# Designing a nanobody against a Bacteroidota Fic protein

The target is a Fic family protein from Bacteroidota, possibly a single domain of it.

Target sequence: MITLIQAEKIHNILIDSFGGTKGIRDQGGLMSALSRPFQTFEGSDLYITVIEKAAALIESLINKHPFIDGNKRTGYVLMRLLLLDNGRALFQVSNQPL

Starting nanobody (VHH): DVQLVESGGGVVQPGGSLRLSCVASGYTIGIILMGWYRQAPGKEREKVAHILTSGDTDYADSAKGRFTISRDESKNTVYLQMNSLRPEDTAAYYCRADDLLRLEEYWGQGTLVTVSS

The predicted pose of the binder on its target:
Amino acid sequence: MITLIQAEKIHNILIDSFGGTKGIRDQGGLMSALSRPFQTFEGSDLYITVIEKAAALIESLINKHPFIDGNKRTGYVLMRLLLLDNGRALFQVSNQPL
Amino acid sequence: DVQLVESGGGVVQPGGSLRLSCVASGYTIGIILMGWYRQAPGKEREKVAHILTSGDTDYADSAKGRFTISRDESKNTVYLQMNSLRPEDTAAYYCRADDLLRLEEYWGQGTLVTVSS
Repeated sequence: MITLIQAEKIHNILIDSFGGTKGIRDQGGLMSALSRPFQTFEGSDLYITVIEKAAALIESLINKHPFIDGNKRTGYVLMRLLLLDNGRALFQVSNQPL
Repeated sequence: DVQLVESGGGVVQPGGSLRLSCVASGYTIGIILMGWYRQAPGKEREKVAHILTSGDTDYADSAKGRFTISRDESKNTVYLQMNSLRPEDTAAYYCRADDLLRLEEYWGQGTLVTVSS
């Protein structure tokens, strides 16, 4: 699962690279969007495939517009990271020293 | 263990063109953002261009209209086509890559571009 801290760091990098204003407009909306791909129903994932998880993530980010700027670009990057990870690479990053 | 290797630098007359290449090798799965920077003697390193795997680009004002960044995602290679070169473009050009999965940045060793009569 992509954490709030990871999403914010990625947003900041993208704003530094492409312009715009840094910041989170709606932190609750951001947290909700980041958690949506991993929602469960009766102990089973609601979104089963990594493609379904990625679609849920980017749809939520675009609709909630949680950053001041760069929501589409940040959404694209987070979606791509989720796809590359098969749902697990960001989990491994959070567990790595430094 | 990402390594970036630039090539394509050289000496060219004003008004000329050069194409720089940068190949990323090693563990490249998270390399989503790449770009070019340059540093002239006695000056600070400055952004020239960035490119995202989406195709989104951004250019420094000094590069707009003359330079084009492009990317071959299948090879993790980024290019900088430099046209209408001027003496003030003389600098060491550095490739940058960002591993957004690991939140790490990598730099190449640089390739020298000299624009003079």

The site is helical. It includes the target's hydrophobic Ile10, Ile13, Leu14, Phe18, Tyr76, Val77, Leu81 and Leu84, along with Lys9, Ser17, Arg73 and Arg80.

All structures and effects on binding here are computed predictions, not measurements. Each mutant is built on and compared with the best design so far, called the reference. Numbering runs sequentially along each chain, without an antibody scheme.

## 1. Serine in place of His50

The binder's CDR2 His50 hydrogen-bonds to the backbone of target Ser17 and rests against Ser17 and Phe18. With serine here, predicted binding goes up, and this mutant becomes the reference.

Ser50 keeps the hydrogen bond and the Phe18 contact. The pose shifts, and binder Ile32 leaves target Arg80 and Leu84. The smaller side chain may make the same bond with less crowding.

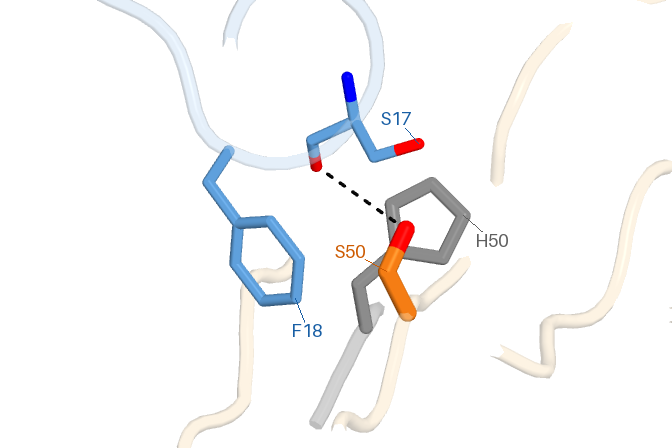
Serine in place of His50 beside target Ser17 and Phe18, with the old side chain gray, the new one orange and target residues blue. These views use one predicted model apiece and draw its polar contacts as dashes; the description keeps to bonds found in a majority of the models.

## 2. Leucine in place of Ile32

The binder's CDR1 Ile32 lies against target Leu81. Binding-wise, the leucine mutant is predicted to be severely impaired, so the reference stays.

The nanobody adopts a different pose, with Leu32 meeting target Val77 instead. These residues are isomers, so shape probably matters more here than hydrophobicity.

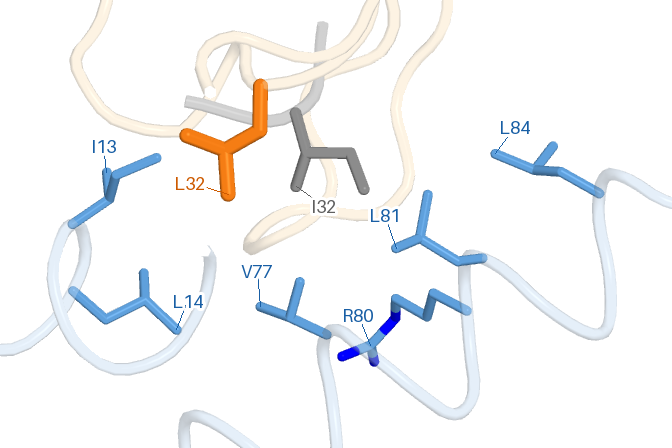
Leucine in place of Ile32, with target Val77, Arg80, Leu81 and Leu84.

## 3. Methionine in place of Leu33

In CDR1, binder Leu33 sits against target Ser17 and Phe18. Once methionine is introduced, the modelled interaction is undermined, and the mutation is dropped.

Met33 keeps both partners, while a shifted pose returns binder Ile32 to target Arg80 and Leu84. The contacts do not explain the decline.

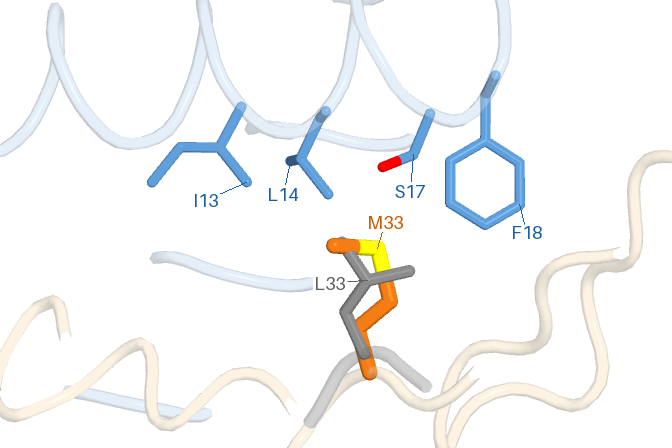
Methionine in place of Leu33, with target Ile13, Leu14, Ser17 and Phe18.

## 4. Leucine in place of Ile32, asparagine in place of Ser54

Binder Ile32 touches target Leu81, while CDR2 Ser54 leans on target Tyr76 and makes a backbone hydrogen bond with it. Predicted binding moves upward, and both mutations enter the reference.

In a shifted pose, Leu32 contacts Arg80 and Leu81, and Asn54 retains serine's interactions. Since Leu32 alone fared badly, Asn54 makes the difference in this background, perhaps by settling CDR2 into a pose that suits leucine. Asn54 is not tested alone.

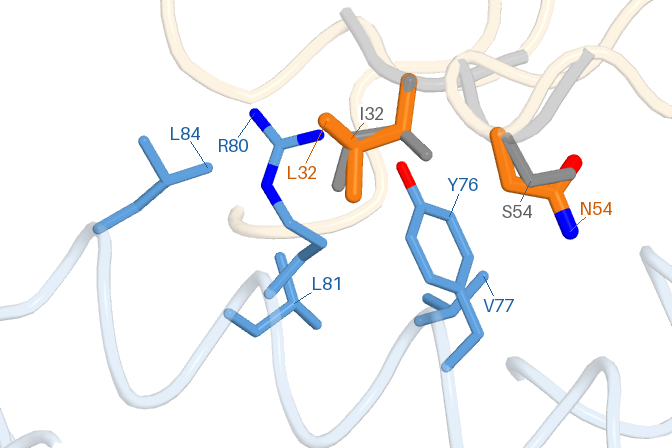
Leucine in place of Ile32 and asparagine in place of Ser54, with target Tyr76, Arg80 and Leu81.

## 5. Phenylalanine in place of Leu33, methionine in place of Leu52

Binder Leu33 meets target Ser17 and Phe18, and CDR2 Leu52 nestles among target Phe18, Arg73, Tyr76 and Val77. The mutant's predicted binding is greatly impaired, and neither mutation is kept.

Phe33 additionally reaches Ile13 and Leu14. Met52 loses Val77, which binder Leu32 picks up, and binder Leu103 leaves target Ile10. The ring may crowd the interface, or methionine may fit less snugly.

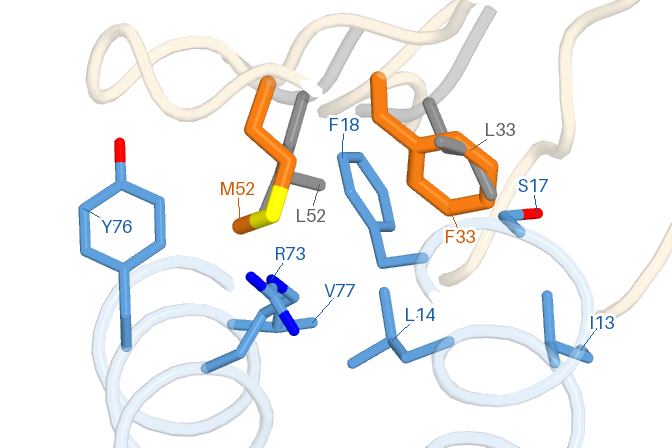
Phenylalanine in place of Leu33 and methionine in place of Leu52, with target Ile13, Phe18, Tyr76 and Val77.

## 6. Tyrosine in place of both Leu32 and Asp56

Binder Leu32 contacts target Arg80 and Leu81. CDR2 Asp56 touches target Phe18 and forms a salt bridge with Arg73. Once both become tyrosine, the computed interaction is badly undermined, and the reference stands.

No reliable pose emerges. Added bulk at 32 and the missing negative charge at 56 are both plausible causes.

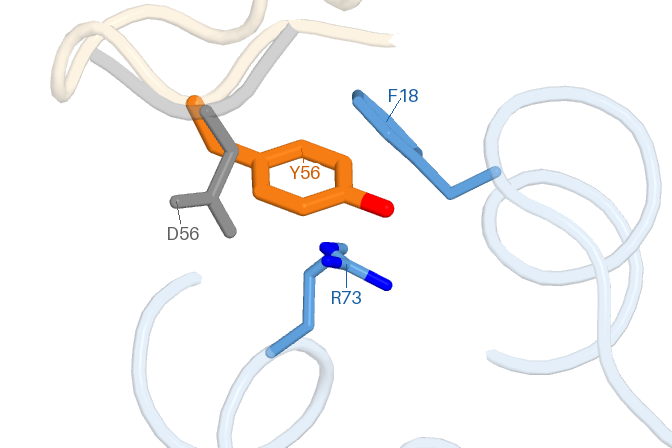
Tyrosine in place of Asp56, overlaid on the reference pose, with target Phe18 and Arg73.

## 7. Phenylalanine in place of Leu32, valine in place of Leu100

Binder Leu32 rests on target Arg80 and Leu81, while CDR3 Leu100 spans target Ile13, Val77 and Leu81. Predicted binding falls steeply, so both mutations are discarded.

The nanobody cannot be placed with confidence. Both replacements are hydrophobic, but phenylalanine may be too large and valine too short.

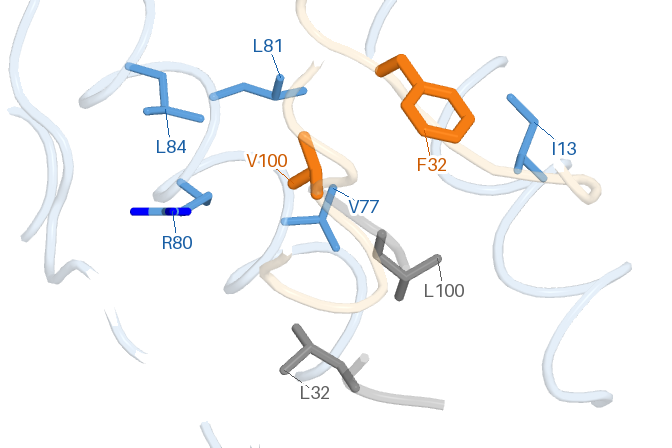
Phenylalanine in place of Leu32 and valine in place of Leu100, with target Ile13, Val77, Arg80 and Leu81.

## 8. Valine in place of Thr53, arginine in place of Leu100

The binder's CDR2 Thr53 hydrogen-bonds to target Tyr76 and Arg80, and its Leu100 covers target Ile13, Val77 and Leu81. Binding-wise, this mutant is modelled as far poorer and is set aside.

Its pose is uncertain. Valine lacks threonine's hydroxyl, and arginine brings charge to a hydrophobic patch, so either could be responsible.

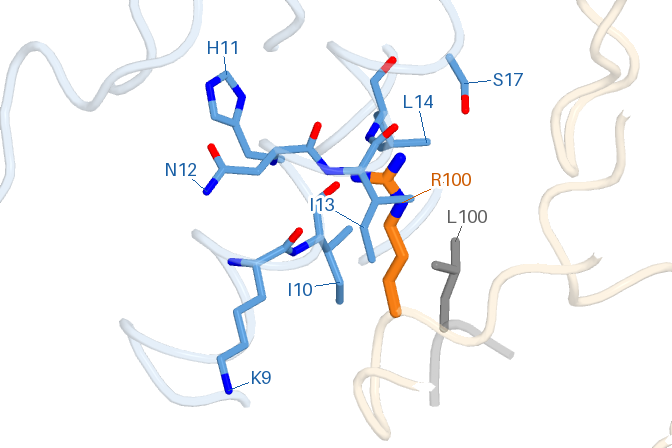
Arginine in place of Leu100, overlaid on the reference pose, with target Ile10, Ile13 and Leu14.

## 9. Phenylalanine in place of Leu32, asparagine in place of Ser50

Binder Leu32 adjoins target Arg80 and Leu81, and Ser50 hydrogen-bonds to the target's Ser17 backbone. With these mutations made, the predicted interaction weakens, and the reference is retained.

Asn50 keeps the bond and presses against Ser17. Phe32 finds no stable partner, and binder Ile31 takes over Arg80 and Leu81. Binder Leu33, Leu100 and Leu103 lose contacts, although Leu52 gains target Leu14. The ring may displace CDR1, but its effect is not isolated.

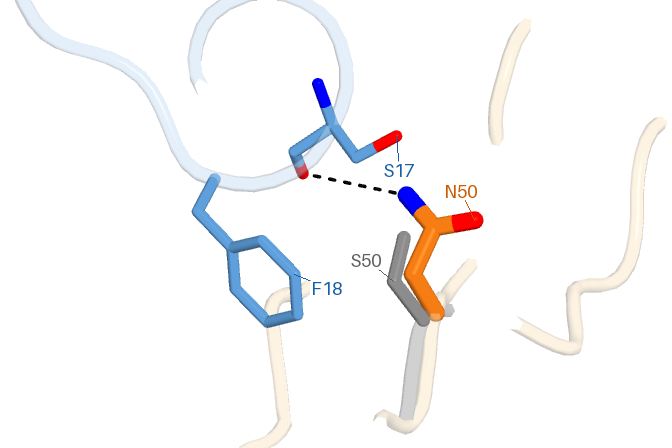
Asparagine in place of Ser50, with target Ser17 and Phe18.

## 10. Arginine in place of Asp56, phenylalanine in place of Leu100

Binder Asp56 pairs with target Arg73 and touches Phe18, while Leu100 sits on target Ile13, Val77 and Leu81. Computed binding heads sharply downward, and neither mutation carries forward.

Arg56 puts positive charge beside Arg73. Phe100 extends to Ile10 and Leu14, while binder Leu33 and Ser50 lose their hold on Ser17. Repulsion is a likely contributor, and the larger ring may also disturb the fit.

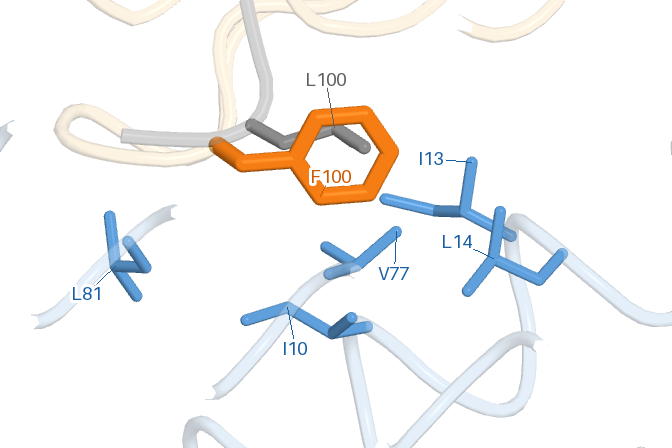
Phenylalanine in place of Leu100, with target Ile10, Ile13, Leu14, Val77 and Leu81.

## 11. Threonine in place of Leu52

Binder Leu52 is surrounded by target Phe18, Arg73, Tyr76 and Val77. The threonine mutant is predicted to bind far less well, leaving the reference unchanged.

No dependable pose is found. This single mutation marks Leu52 as important, probably because a shorter, polar side chain cannot fill its largely hydrophobic niche.

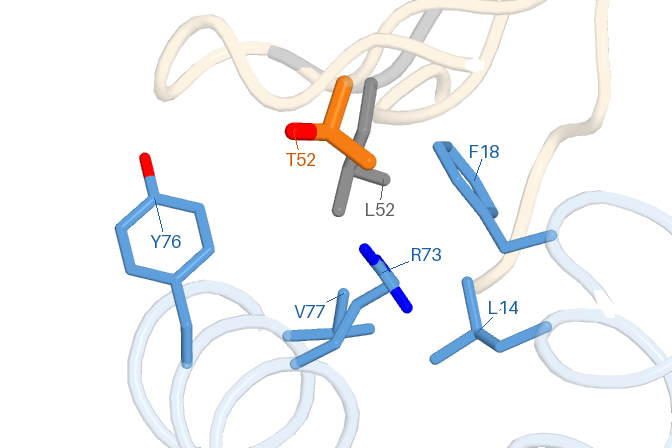
Threonine in place of Leu52, with target Phe18, Arg73, Tyr76 and Val77.

## 12. Aspartate in place of Ser50, isoleucine in place of Leu52

Binder Ser50 bonds to the target's Ser17 backbone, and Leu52 lies among target Phe18, Arg73, Tyr76 and Val77. Once both are replaced, the modelled interaction is much weaker, and the mutant is dropped.

The placement is again unreliable. Aspartate may bury an unpaired charge, and isoleucine, like threonine, branches near the backbone and may not fit.

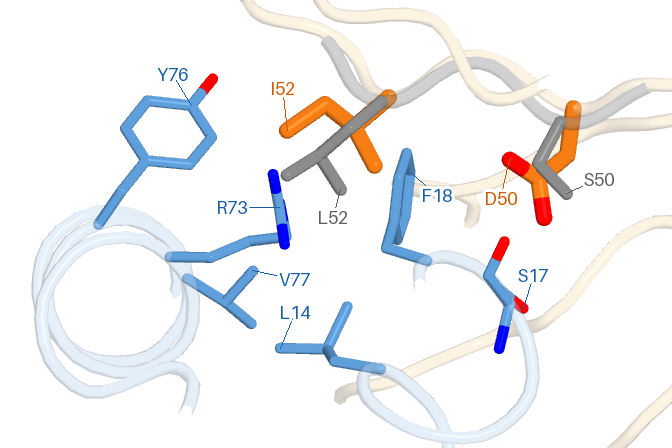
Aspartate in place of Ser50 and isoleucine in place of Leu52, overlaid on the reference pose, with target Ser17, Phe18, Tyr76 and Val77.

## 13. Leucine in place of Asn54, asparagine in place of Asp58

Binder Asn54 contacts target Tyr76 and shares a backbone hydrogen bond with it, while CDR2 Asp58 touches target Phe18. Predicted binding goes down, so the reference holds.

Asn58 keeps Phe18, but Leu54 only grazes Tyr76 and Arg80. Binder positions 53 and 54 lose their hydrogen bonds to Tyr76, Leu32 leaves Arg80, and Leu100 leaves Val77. This suggests a disturbed CDR2 turn, though Asn58 may contribute.

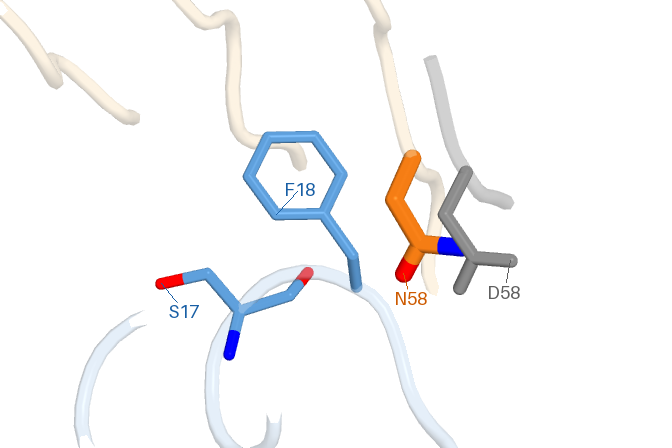
Asparagine in place of Asp58, with target Ser17 and Phe18.

## 14. Threonine in place of Ile51, methionine in place of Asp98

The binder's CDR2 Ile51 just brushes target Phe18, and its CDR3 Asp98 hardly reaches target Ile13. Binding-wise, the mutant is predicted to be improved, and it becomes the reference.

Thr51 remains marginal, while Met98 settles against Ile13. Exchanging a charge for a hydrophobic side chain beside isoleucine plausibly helps, but neither mutation is tested separately.

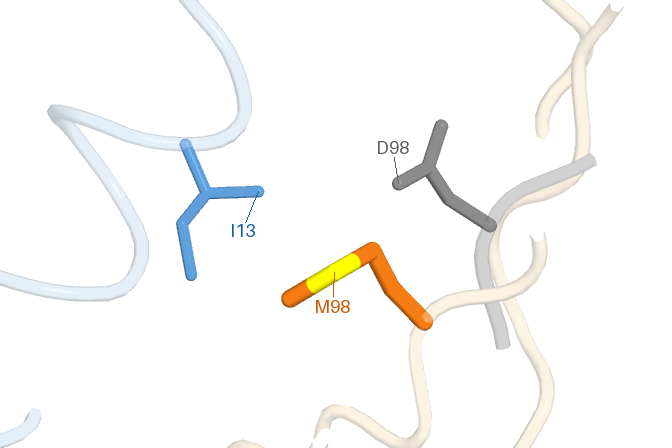
Methionine in place of Asp98, with target Ile13.

## 15. Aspartate in place of Asn54, glutamate in place of Leu100

Binder Asn54 lies against target Tyr76 with a backbone hydrogen bond, and Leu100 contacts target Ile13, Val77 and Leu81. With both acids in place, the predicted interaction is heavily undermined, and neither is kept.

Asp54 still touches Tyr76 but loses the bond. Glu100 leaves the hydrophobic patch to touch Leu84 and form a salt bridge with Arg80, and the contacts of binder Leu32, Leu101 and Leu103 change. The new ion pair apparently cannot offset these losses.

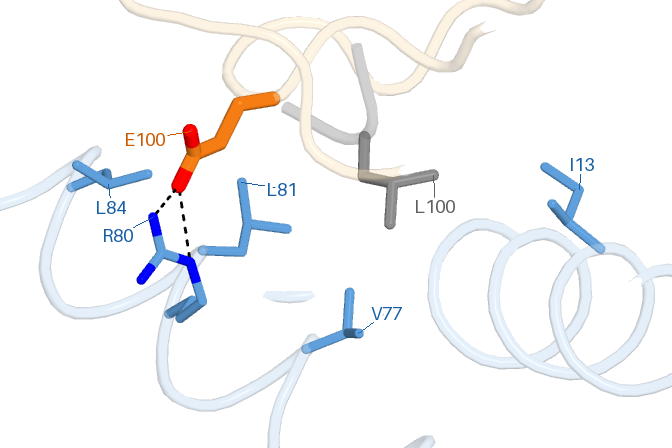
Glutamate in place of Leu100, with target Ile13, Val77, Arg80, Leu81 and Leu84.

## 16. Methionine in place of Ile29, tyrosine in place of Asp56

The binder's CDR1 Ile29 rests on target Leu84, while Asp56 touches target Phe18 and pairs with Arg73. Modelled binding drops steeply, and the reference stays.

Met29 only skims Leu84. Tyr56 lies against Arg73 without a salt bridge, and binder Leu52 loses target Tyr76. The lost ion pair is a likely factor, although Met29 could share the blame.

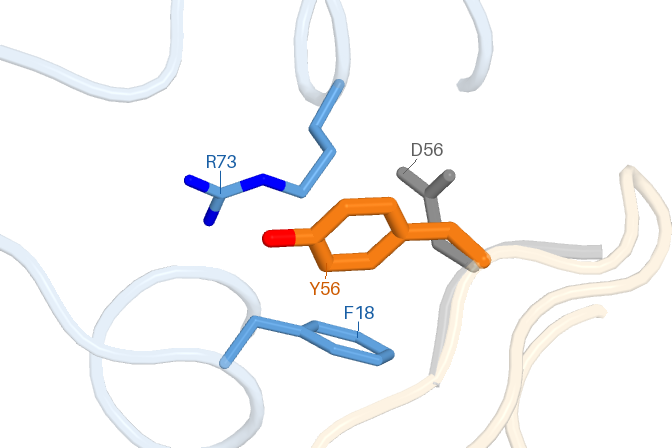
Tyrosine in place of Asp56, with target Phe18 and Arg73.

## What the target wants from a binder

The best design is mutant 14, carrying Leu32, Ser50, Thr51, Asn54 and Met98. It is predicted to bind far better than the starting nanobody, with a confidently modelled interface.

Final sequence: DVQLVESGGGVVQPGGSLRLSCVASGYTIGILLMGWYRQAPGKEREKVASTLTNGDTDYADSAKGRFTISRDESKNTVYLQMNSLRPEDTAAYYCRAMDLLRLEEYWGQGTLVTVSS

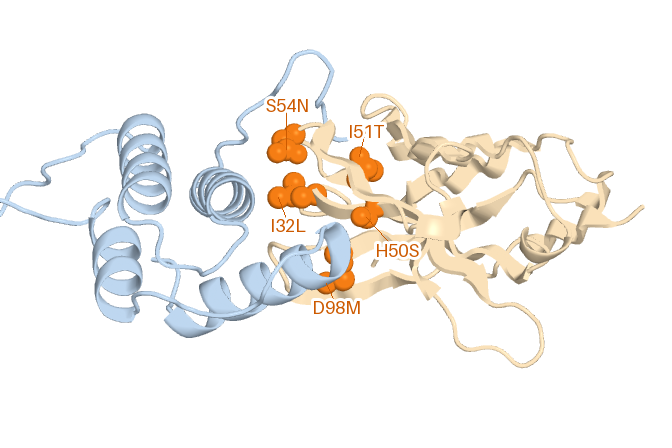
The final complex, with the target pale blue, the binder pale orange and side chains that differ from the start as orange spheres.

The predictions favor medium-sized nonpolar side chains over the target's hydrophobic surface. Binder Leu52 fits among target Phe18, Tyr76 and Val77, Leu33 meets Phe18, and Leu100 spans Ile13, Val77 and Leu81. Binder Met98 adds to the cover on Ile13, Leu101 on Leu81 and Ile29 on Leu84. Leu32, against target Arg80 and Leu81, is favored only in company with Asn54.

Around this core, the predictions favor compact polar partners: binder Ser50 for the target's Ser17 backbone (also held by framework Lys47), Thr53 for Tyr76 and Arg80, Asn54 for Tyr76, and a negative charge at 56 for Arg73.

They disfavor methionine at binder position 33 and threonine at 52. Aromatic rings at 32, 33 or 100, charges at 50 or 100, and loss of Asp56 also look best avoided, though that evidence comes from paired mutations. Touching more of the target does not by itself improve predicted binding.